Q: A phenylalanine sits in a loop beside a run of charged residues on our target, a four helix bundle protein from Vibrio. How does the starting antibody Fv meet it?

Target: MDFERLKVWQKSMLICERVHELFRGSNEFALKDQVFRSALSIPFNIAEGEERFSAKEAIRFLYIAKGSAGELLTQLILSHRLGIIETKDFTQLEASIREVSKMIAGLIRSKSGALR

Starting design: VH: EVQLVESGGDLVKPGGSLKLSCAASRFDFMFYPMSWVRQTPDKRLEWVATIFLKETDKYYPDSVKGRFTISRDNAKNTLYLQMSSLRSEDTAMYYCARQKNRVLAYWGQGTSVTVSS VL: DVVMTQTPLSLPVSLGDQASISCRSSQSLLGDDGNSYLHWYLQKPGQSPKVLMYKASNRASGVSDRFSGSGSGTDFTLKISRVEAEDLGVYFCSQQLSVQITFGAGTKLELK

Co-folded model of the target and the binder:
Amino acid sequence: MDFERLKVWQKSMLICERVHELFRGSNEFALKDQVFRSALSIPFNIAEGEERFSAKEAIRFLYIAKGSAGELLTQLILSHRLGIIETKDFTQLEASIREVSKMIAGLIRSKSGALR
Amino acid sequence: EVQLVESGGDLVKPGGSLKLSCAASRFDFMFYPMSWVRQTPDKRLEWVATIFLKETDKYYPDSVKGRFTISRDNAKNTLYLQMSSLRSEDTAMYYCARQKNRVLAYWGQGTSVTVSS
Amino acid sequence: DVVMTQTPLSLPVSLGDQASISCRSSQSLLGDDGNSYLHWYLQKPGQSPKVLMYKASNRASGVSDRFSGSGSGTDFTLKISRVEAEDLGVYFCSQQLSVQITFGAGTKLELK
């Protein structure tokens, strides 16, 4: 599959761009670094899985991507509680991340079905 | 359109070293496995190295394992091939290639390496 | 290593001819997704190789429908319905079932 055509990859890239915009001016360097790494990990592992040699390998990378989505959400919850990002921005990102996590789970199910 | 430009090819003596570069543009370099493929003087194609998205995830055929190192700098959109202990059979045109869906989908123009006494 | 055998090594043609190139692998190229990981590359004179067909039967972007690929497992064929001057060059088959990549020796398509 061409991962660039996957909606889940495209949406995860938009999350990365939005996160970069929101944290660009932050002086919370340790948190900012963690947020950027977790955000980038989502599309990175989706792409890695699609470039591998089996559905089993692809699923492994998709689980890593899903874990990164959860990690990012946690970091954004903390960022919101600390006042680093506003409620409107947090709410939009939370919805997007939860949608991407659900889409990853759907892709895992689809690839698991192909193994049977 | 994907653009790959190799450089660093030269004439070297046996036992020497050389570092090839491949400048990538017009695509999100960090999301693609990258390969080096060489074309020997008899026009045969031989795979030389592949690096996946993680820097530690590298693969080589036995003919170059231990002598060649593939690497990538995603910040500079650049792929590298460090060659050492060069032999006359390493003489070839070296191509940089981007993998896509387990296909060498885009190839550069190549850089020429000659290993000669 | 997976050995790729191409026949013929030289294929002289006239423009407008149909051409057929065979590729055989020493082991099955069938992946767990049901696709055969056999690809065709064309190297025109003075140029680098360029992907022509992938996964046996899929044309790369911009490739004429005069090209068709067939086969599964170990035996594969590339056909050109009407050879044009731009088709001349060397055709390589290649396998990429896993991380290792191997190539056939090439078939030179040239004018009689």
């Amino acid at each position: 599959m061409d991962f660039e055509r996957l909606k889940v990859w495209q949406k995860s890239m938009l999350i990365c761009e939005r996160v970069h915009e929101l944290f660009r001016g932050s002086n919370e360097f340790a948190l900012k670094d963690q947020v950027f790494r977790s955000a980038l990990s989502i599309p990175f592992n989706i792409a890695e899985g699609e470039e591998r040699f089996s559905a089993k390998e692809a699923i492994r990378f998709l689980y890593i991507a899903k874990g990164s989505a959860g990690e990012l959400l946690t970091q954004l919850i903390l960022s919101h509680r600390l006042g680093i990002i506003e409620t409107k921005d947090f709410t939009q990102l939370e919805a997007s991340i939860r949608e991407v996590s659900k889409m990853i789970a759907g892709l895992i199910r689809s690839k698991s079905g192909a193994l049977r | 359109e994907v653009q790959l430009v190799e450089s660093g090819g030269d004439l070297v003596k046996p036992g020497g070293s050389l570092k090839l570069s491949c400048a990538a543009s017009r695509f999100d370099f960090m999301f693609y496995p990258m390969s080096w493929v060489r074309q020997t003087p008899d026009k045969r194609l031989e795979w030389v190295a592949t690096i996946f998205l993680k820097e530690t995830d590298k693969y080589y055929p036995d003919s170059v394992k231990g002598r060649f190192t593939i690497s990538r700098d995603n910040a500079k959109n650049t792929l590298y091939l460090q060659m050492s202990s060069l032999r006359s059979e390493d003489t070839a045109m070296y191509y940089c290639a981007r993998q896509k869906n387990r296909v060498l989908a885009y190839w550069g123009q190549g850089t020429s390496v000659t290993v000669s006494s | 290593d997976v050995v790729m055998t191409q026949t013929p090594l030289s294929l002289p043609v006239s423009l407008g001819d149909q051409a057929s190139i065979s590729c055989r692998s020493s082991q099955s190229l069938l992946g767990d997704d049901g696709n055969s990981y056999l690809h065709w590359y064309l190297q025109k004179p003075g140029q680098s190789p360029k992907v022509l067909m992938y996964k046996a039967s899929n044309r790369a972007s911009g490739v004429s429908d005069r090209f068709s690929g067939s086969g599964s497992g170990t035996d594969f064929t590339l056909k050109i319905s009407r050879v044009e001057a731009e088709d001349l060059g060397v055709y390589f088959c290649s396998q990429q079932l896993s991380v290792q990549i191997t190539f056939g020796a090439g078939t030179k398509l040239e004018l009689k």

A: That residue, Phe53, touches both antibody chains, while heavy-chain loops also cover a hydrophobic patch around Phe44 and the acidic Asp2, Glu4 and Glu51. All structures and outcomes here are computed, not measured. H: and L: mark heavy and light chain residues, and target residues have no prefix. Numbering runs sequentially along each chain.

Q: What comes of changing H:phenylalanine 52 to leucine and H:aspartate 57 to alanine?

A: The design ranks about level with the start, which remains our template. Leucine keeps the ring's contacts with Arg52 and Phe53. Alanine gives up a salt bridge to Arg52 but removes a negative charge near Glu48, effects that may cancel.

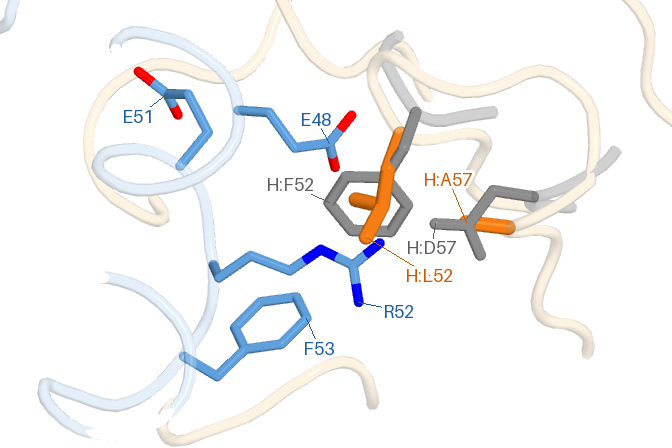
H:Phe52 to leucine and H:Asp57 to alanine, old side chains gray and new orange, with target Glu48, Arg52 and Phe53 in blue. In every panel, a dashed line is a polar contact in that particular model; only those that persist from model to model count as bonds in the text.

Q: And H:phenylalanine 52 to methionine alone?

A: It is predicted to bind far better and becomes the template. Methionine lies against Glu51 and Phe53 rather than Arg52 and Phe53, and H:Tyr59 gains a hydrogen bond to Arg52. A flexible, unbranched chain probably fits this loop more easily.

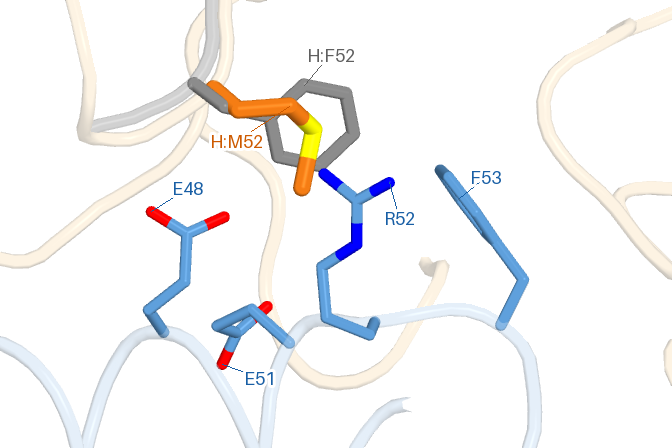
H:Phe52 to methionine, beside Glu51, Arg52 and Phe53.

Q: What about H:leucine 53 to tyrosine with H:tyrosine 59 to tryptophan?

A: That scores far below the template. The new tyrosine hydrogen-bonds to Glu48 but loses leucine's contact with Ala47, while tryptophan trades the Arg52 hydrogen bond for contact with Phe53. H:Met52 loses Phe53, perhaps crowded out.

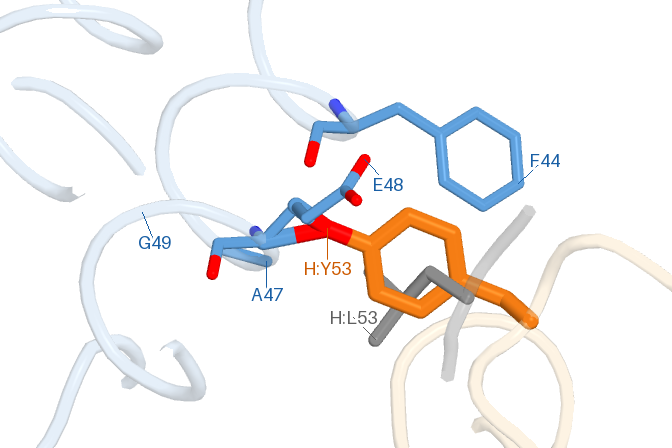
H:Leu53 to tyrosine, near Phe44, Ala47 and Glu48.

Q: Suppose a step changes H:phenylalanine 31 to leucine and L:aspartate 32 to phenylalanine?

A: It ranks far lower, with no reliable model of the complex. In the template, H:Phe31 nestles among Phe3, Trp9, Met13, Pro43, Phe44 and Ala47, and L:Asp32 hydrogen-bonds to the Ala55 backbone. Leucine may underfill that pocket, though either change could be responsible.

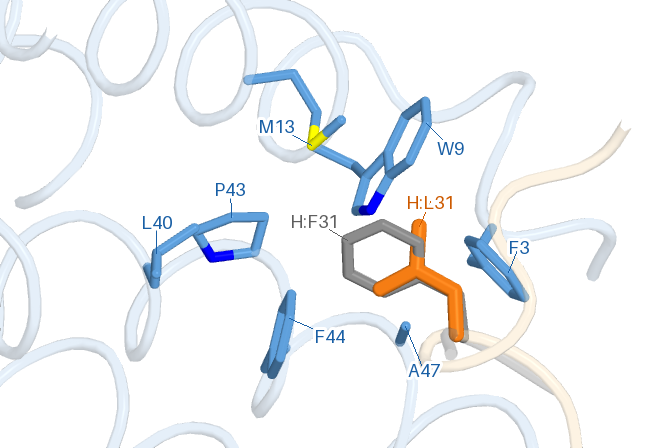
H:Phe31 to leucine, among Phe3, Trp9, Met13 and Phe44.

Q: How do H:leucine 53 to methionine and H:lysine 100 to arginine fare?

A: The pair is predicted to bind worse. Methionine keeps leucine's packing partners and adds Glu51, which H:Met52 loses. Lysine forms salt bridges with Asp2 and Glu4, whereas arginine keeps only Asp2 and approaches Arg5, which may repel it.

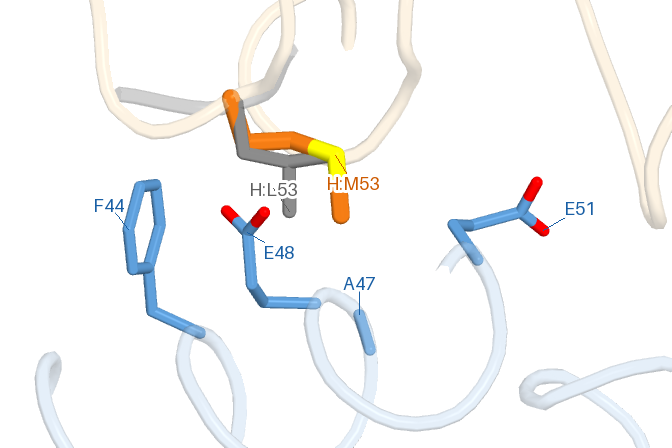
H:Leu53 to methionine, with Phe44, Ala47, Glu48 and Glu51.

Q: And H:glutamine 99 to histidine with H:lysine 100 to serine?

A: This ranks higher, and both changes enter the template. Histidine, like glutamine, only grazes Glu51. Serine replaces lysine's salt bridges with a hydrogen bond to Asp2, while H:Tyr59 gains contact with Phe53 and L:Asp32 packs against Ala55. The smaller residue may let neighboring loops settle, but neither change is isolated.

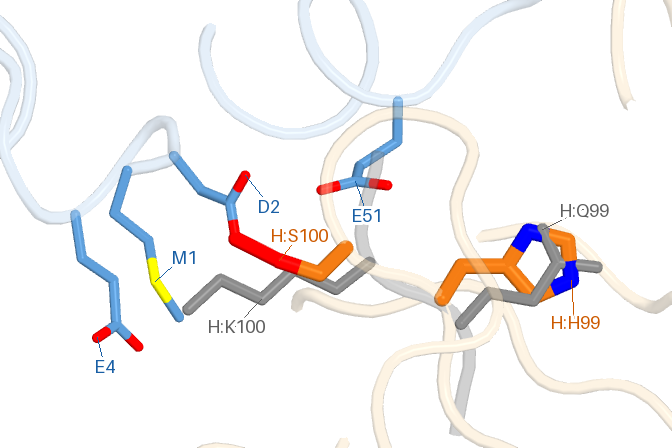
H:Gln99 to histidine and H:Lys100 to serine, near Asp2, Glu4 and Glu51.

Q: What follows from H:tyrosine 59 to lysine and L:serine 98 to tyrosine?

A: Predicted binding is far worse. H:Tyr59 rests against Phe53, but lysine finds no lasting partner, and L:Tyr98 brushes Phe53 as faintly as serine does. Lost aromatic packing is a plausible cause, although the H:Ser100 hydrogen bond to Asp2 also disappears.

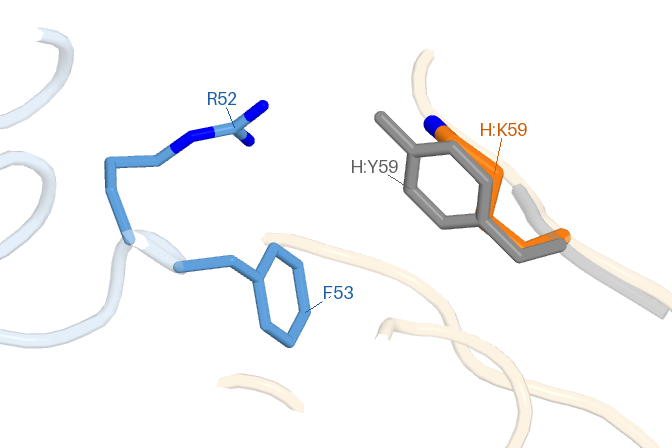
H:Tyr59 to lysine, beside Arg52 and Phe53.

Q: How about H:proline 33 to isoleucine with H:leucine 53 to threonine?

A: This step lands far below the template. Isoleucine touches Glu51 as proline does. Threonine keeps Phe44 and hydrogen-bonds to Glu48 but no longer reaches Ala47. H:Lys54 also loses Phe44 and H:Tyr59 loses Phe53, suggesting looser packing along that loop.

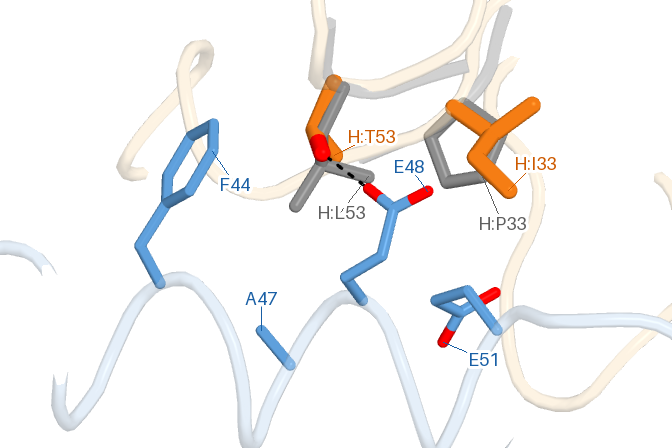
H:Pro33 to isoleucine and H:Leu53 to threonine, with Phe44, Ala47, Glu48 and Glu51.

Q: And H:proline 33 to alanine with L:valine 99 to proline?

A: The ranking hardly moves, so the template stays. Alanine exchanges packing against Glu51 for a backbone hydrogen bond to it, and L:Pro99 preserves valine's contact with Phe53.

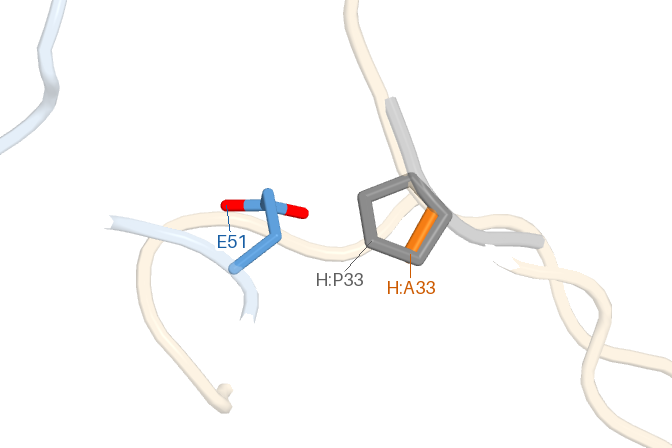
H:Pro33 to alanine, next to Glu51.

Q: What do H:aspartate 28 to glutamate and H:asparagine 101 to serine do?

A: They score about the same as the template and are not kept. Aspartate sits near the like-charged Glu4, which glutamate scarcely reaches. Serine retains the backbone hydrogen bond to Glu51 and swaps a bond to the Glu50 backbone for one to that of Met1, apparently an even trade.

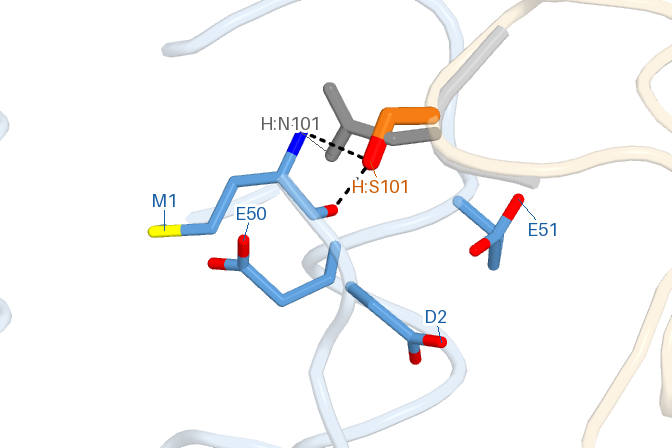
H:Asn101 to serine, near Met1, Glu50 and Glu51.

Q: What happens with H:leucine 53 to phenylalanine and H:serine 100 to valine?

A: The design ranks far lower. The ring keeps leucine's partners and adds Glu51, but H:Lys54 loses Phe44. Valine touches Asp2 without serine's hydrogen bond. Either the added bulk or a nonpolar group beside an acid could be costly.

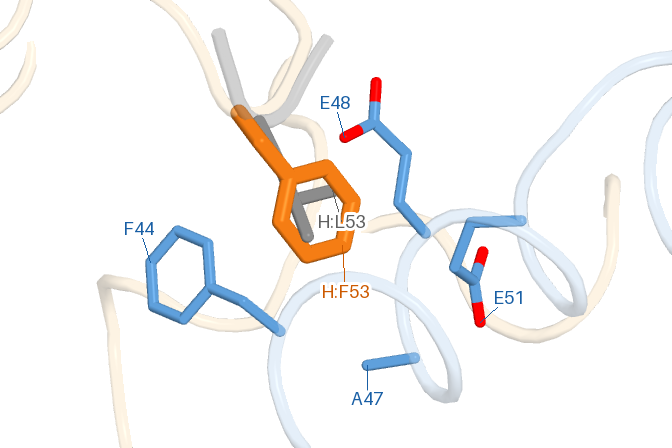
H:Leu53 to phenylalanine, with Phe44, Ala47, Glu48 and Glu51.

Q: And H:methionine 52 to aspartate?

A: It is predicted to bind far worse, and its position on the target is uncertain. Methionine lies against Arg52 and Phe53 in the template. A short carboxylate probably cannot replace that packing, and Glu48 and Glu51 may repel it.

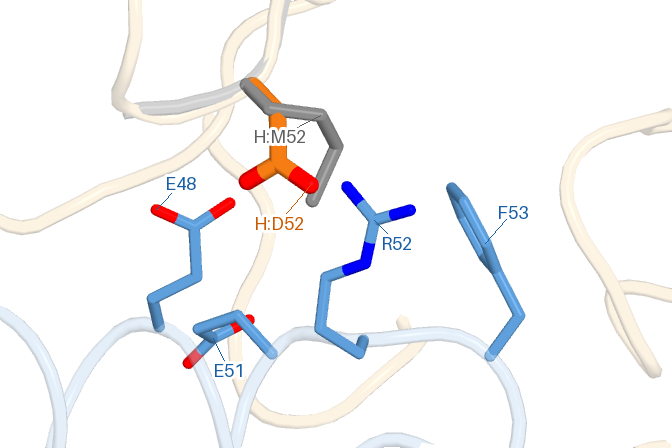
H:Met52 to aspartate, overlaid on the template's pose near Glu48, Glu51, Arg52 and Phe53.

Q: What of H:phenylalanine 31 to glutamate with H:proline 33 to glutamate?

A: They score far below the template, leaving no dependable contacts to read. Judging from the old ones, H:Glu31 would bury a charge in the hydrophobic pocket, and H:Glu33 would face the like-charged Glu51.

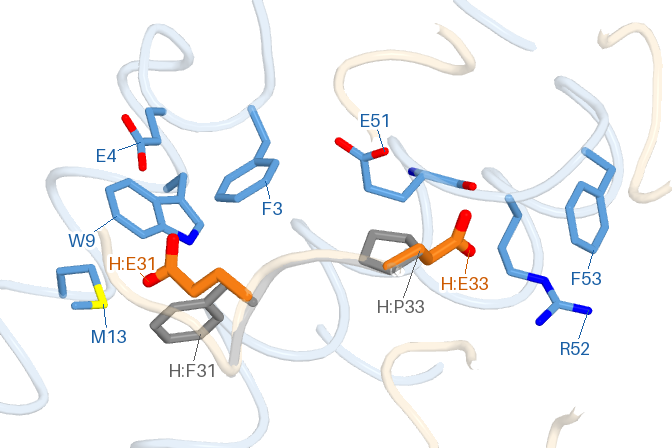
H:Phe31 and H:Pro33 to glutamate, overlaid on the template's pose near Phe3, Trp9, Met13 and Glu51.

Q: How about H:tyrosine 32 to arginine with L:glutamine 96 to phenylalanine?

A: Together they score above the template and are carried forward. Arginine keeps tyrosine's packing against Phe3 and Glu4, and replaces its Glu4 hydrogen bond with salt bridges to Asp2, Glu4 and Glu51. L:Phe96 meets Phe53, where glutamine has no stable contact. Both look complementary, so the credit cannot be divided.

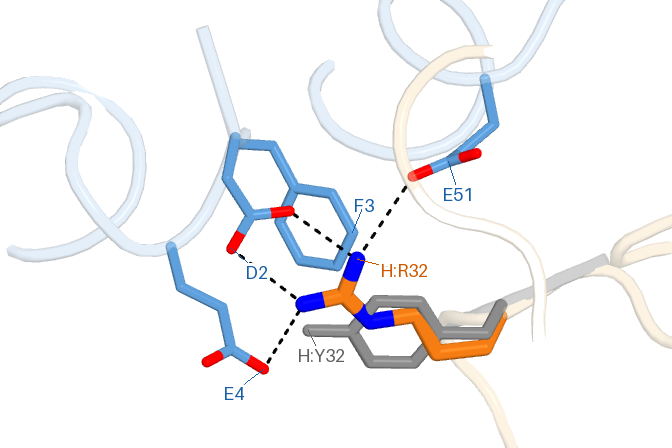
H:Tyr32 to arginine, among Asp2, Phe3, Glu4 and Glu51.

Q: Which design ranks highest overall?

A: The one carrying H:Arg32, H:Met52, H:His99, H:Ser100 and L:Phe96. It is predicted to bind far better than the start, with a confidently modelled interface.

Its sequence is: VH: EVQLVESGGDLVKPGGSLKLSCAASRFDFMFRPMSWVRQTPDKRLEWVATIMLKETDKYYPDSVKGRFTISRDNAKNTLYLQMSSLRSEDTAMYYCARHSNRVLAYWGQGTSVTVSS VL: DVVMTQTPLSLPVSLGDQASISCRSSQSLLGDDGNSYLHWYLQKPGQSPKVLMYKASNRASGVSDRFSGSGSGTDFTLKISRVEAEDLGVYFCSQFLSVQITFGAGTKLELK

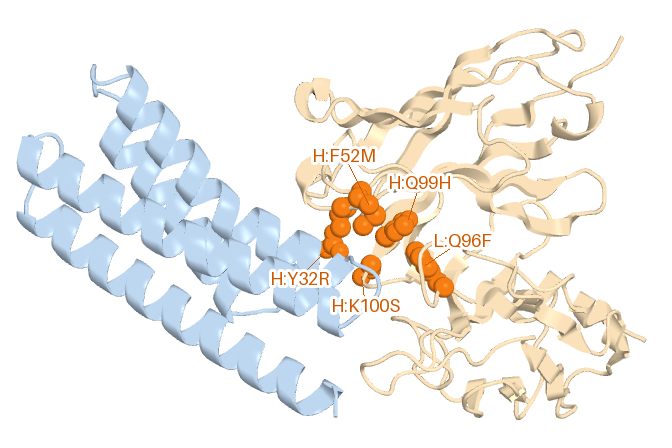
The whole final complex, target pale blue and binder pale orange, with side chains that differ from the start as orange spheres.

Q: So what does this target want from a binder?

A: The predictions favor an aromatic ring at H:31 in the pocket by Trp9, and leucine at H:53 against Phe44 and Ala47. Around the target's Phe53, they favor flexible methionine at H:52 and rings at H:59 and L:96. At the acidic cluster, they favor arginine at H:32 and a small hydrogen-bond donor at H:100. Only H:52 is tested alone, so the other preferences are inferred from paired changes.

They disfavor acids at H:52 or at H:31 and H:33 together, and every design that replaces H:Leu53 or H:Tyr59 ranks lower. Positive charge seems to need careful placement, suiting H:32 among the acids better than H:100, where arginine approaches Arg5.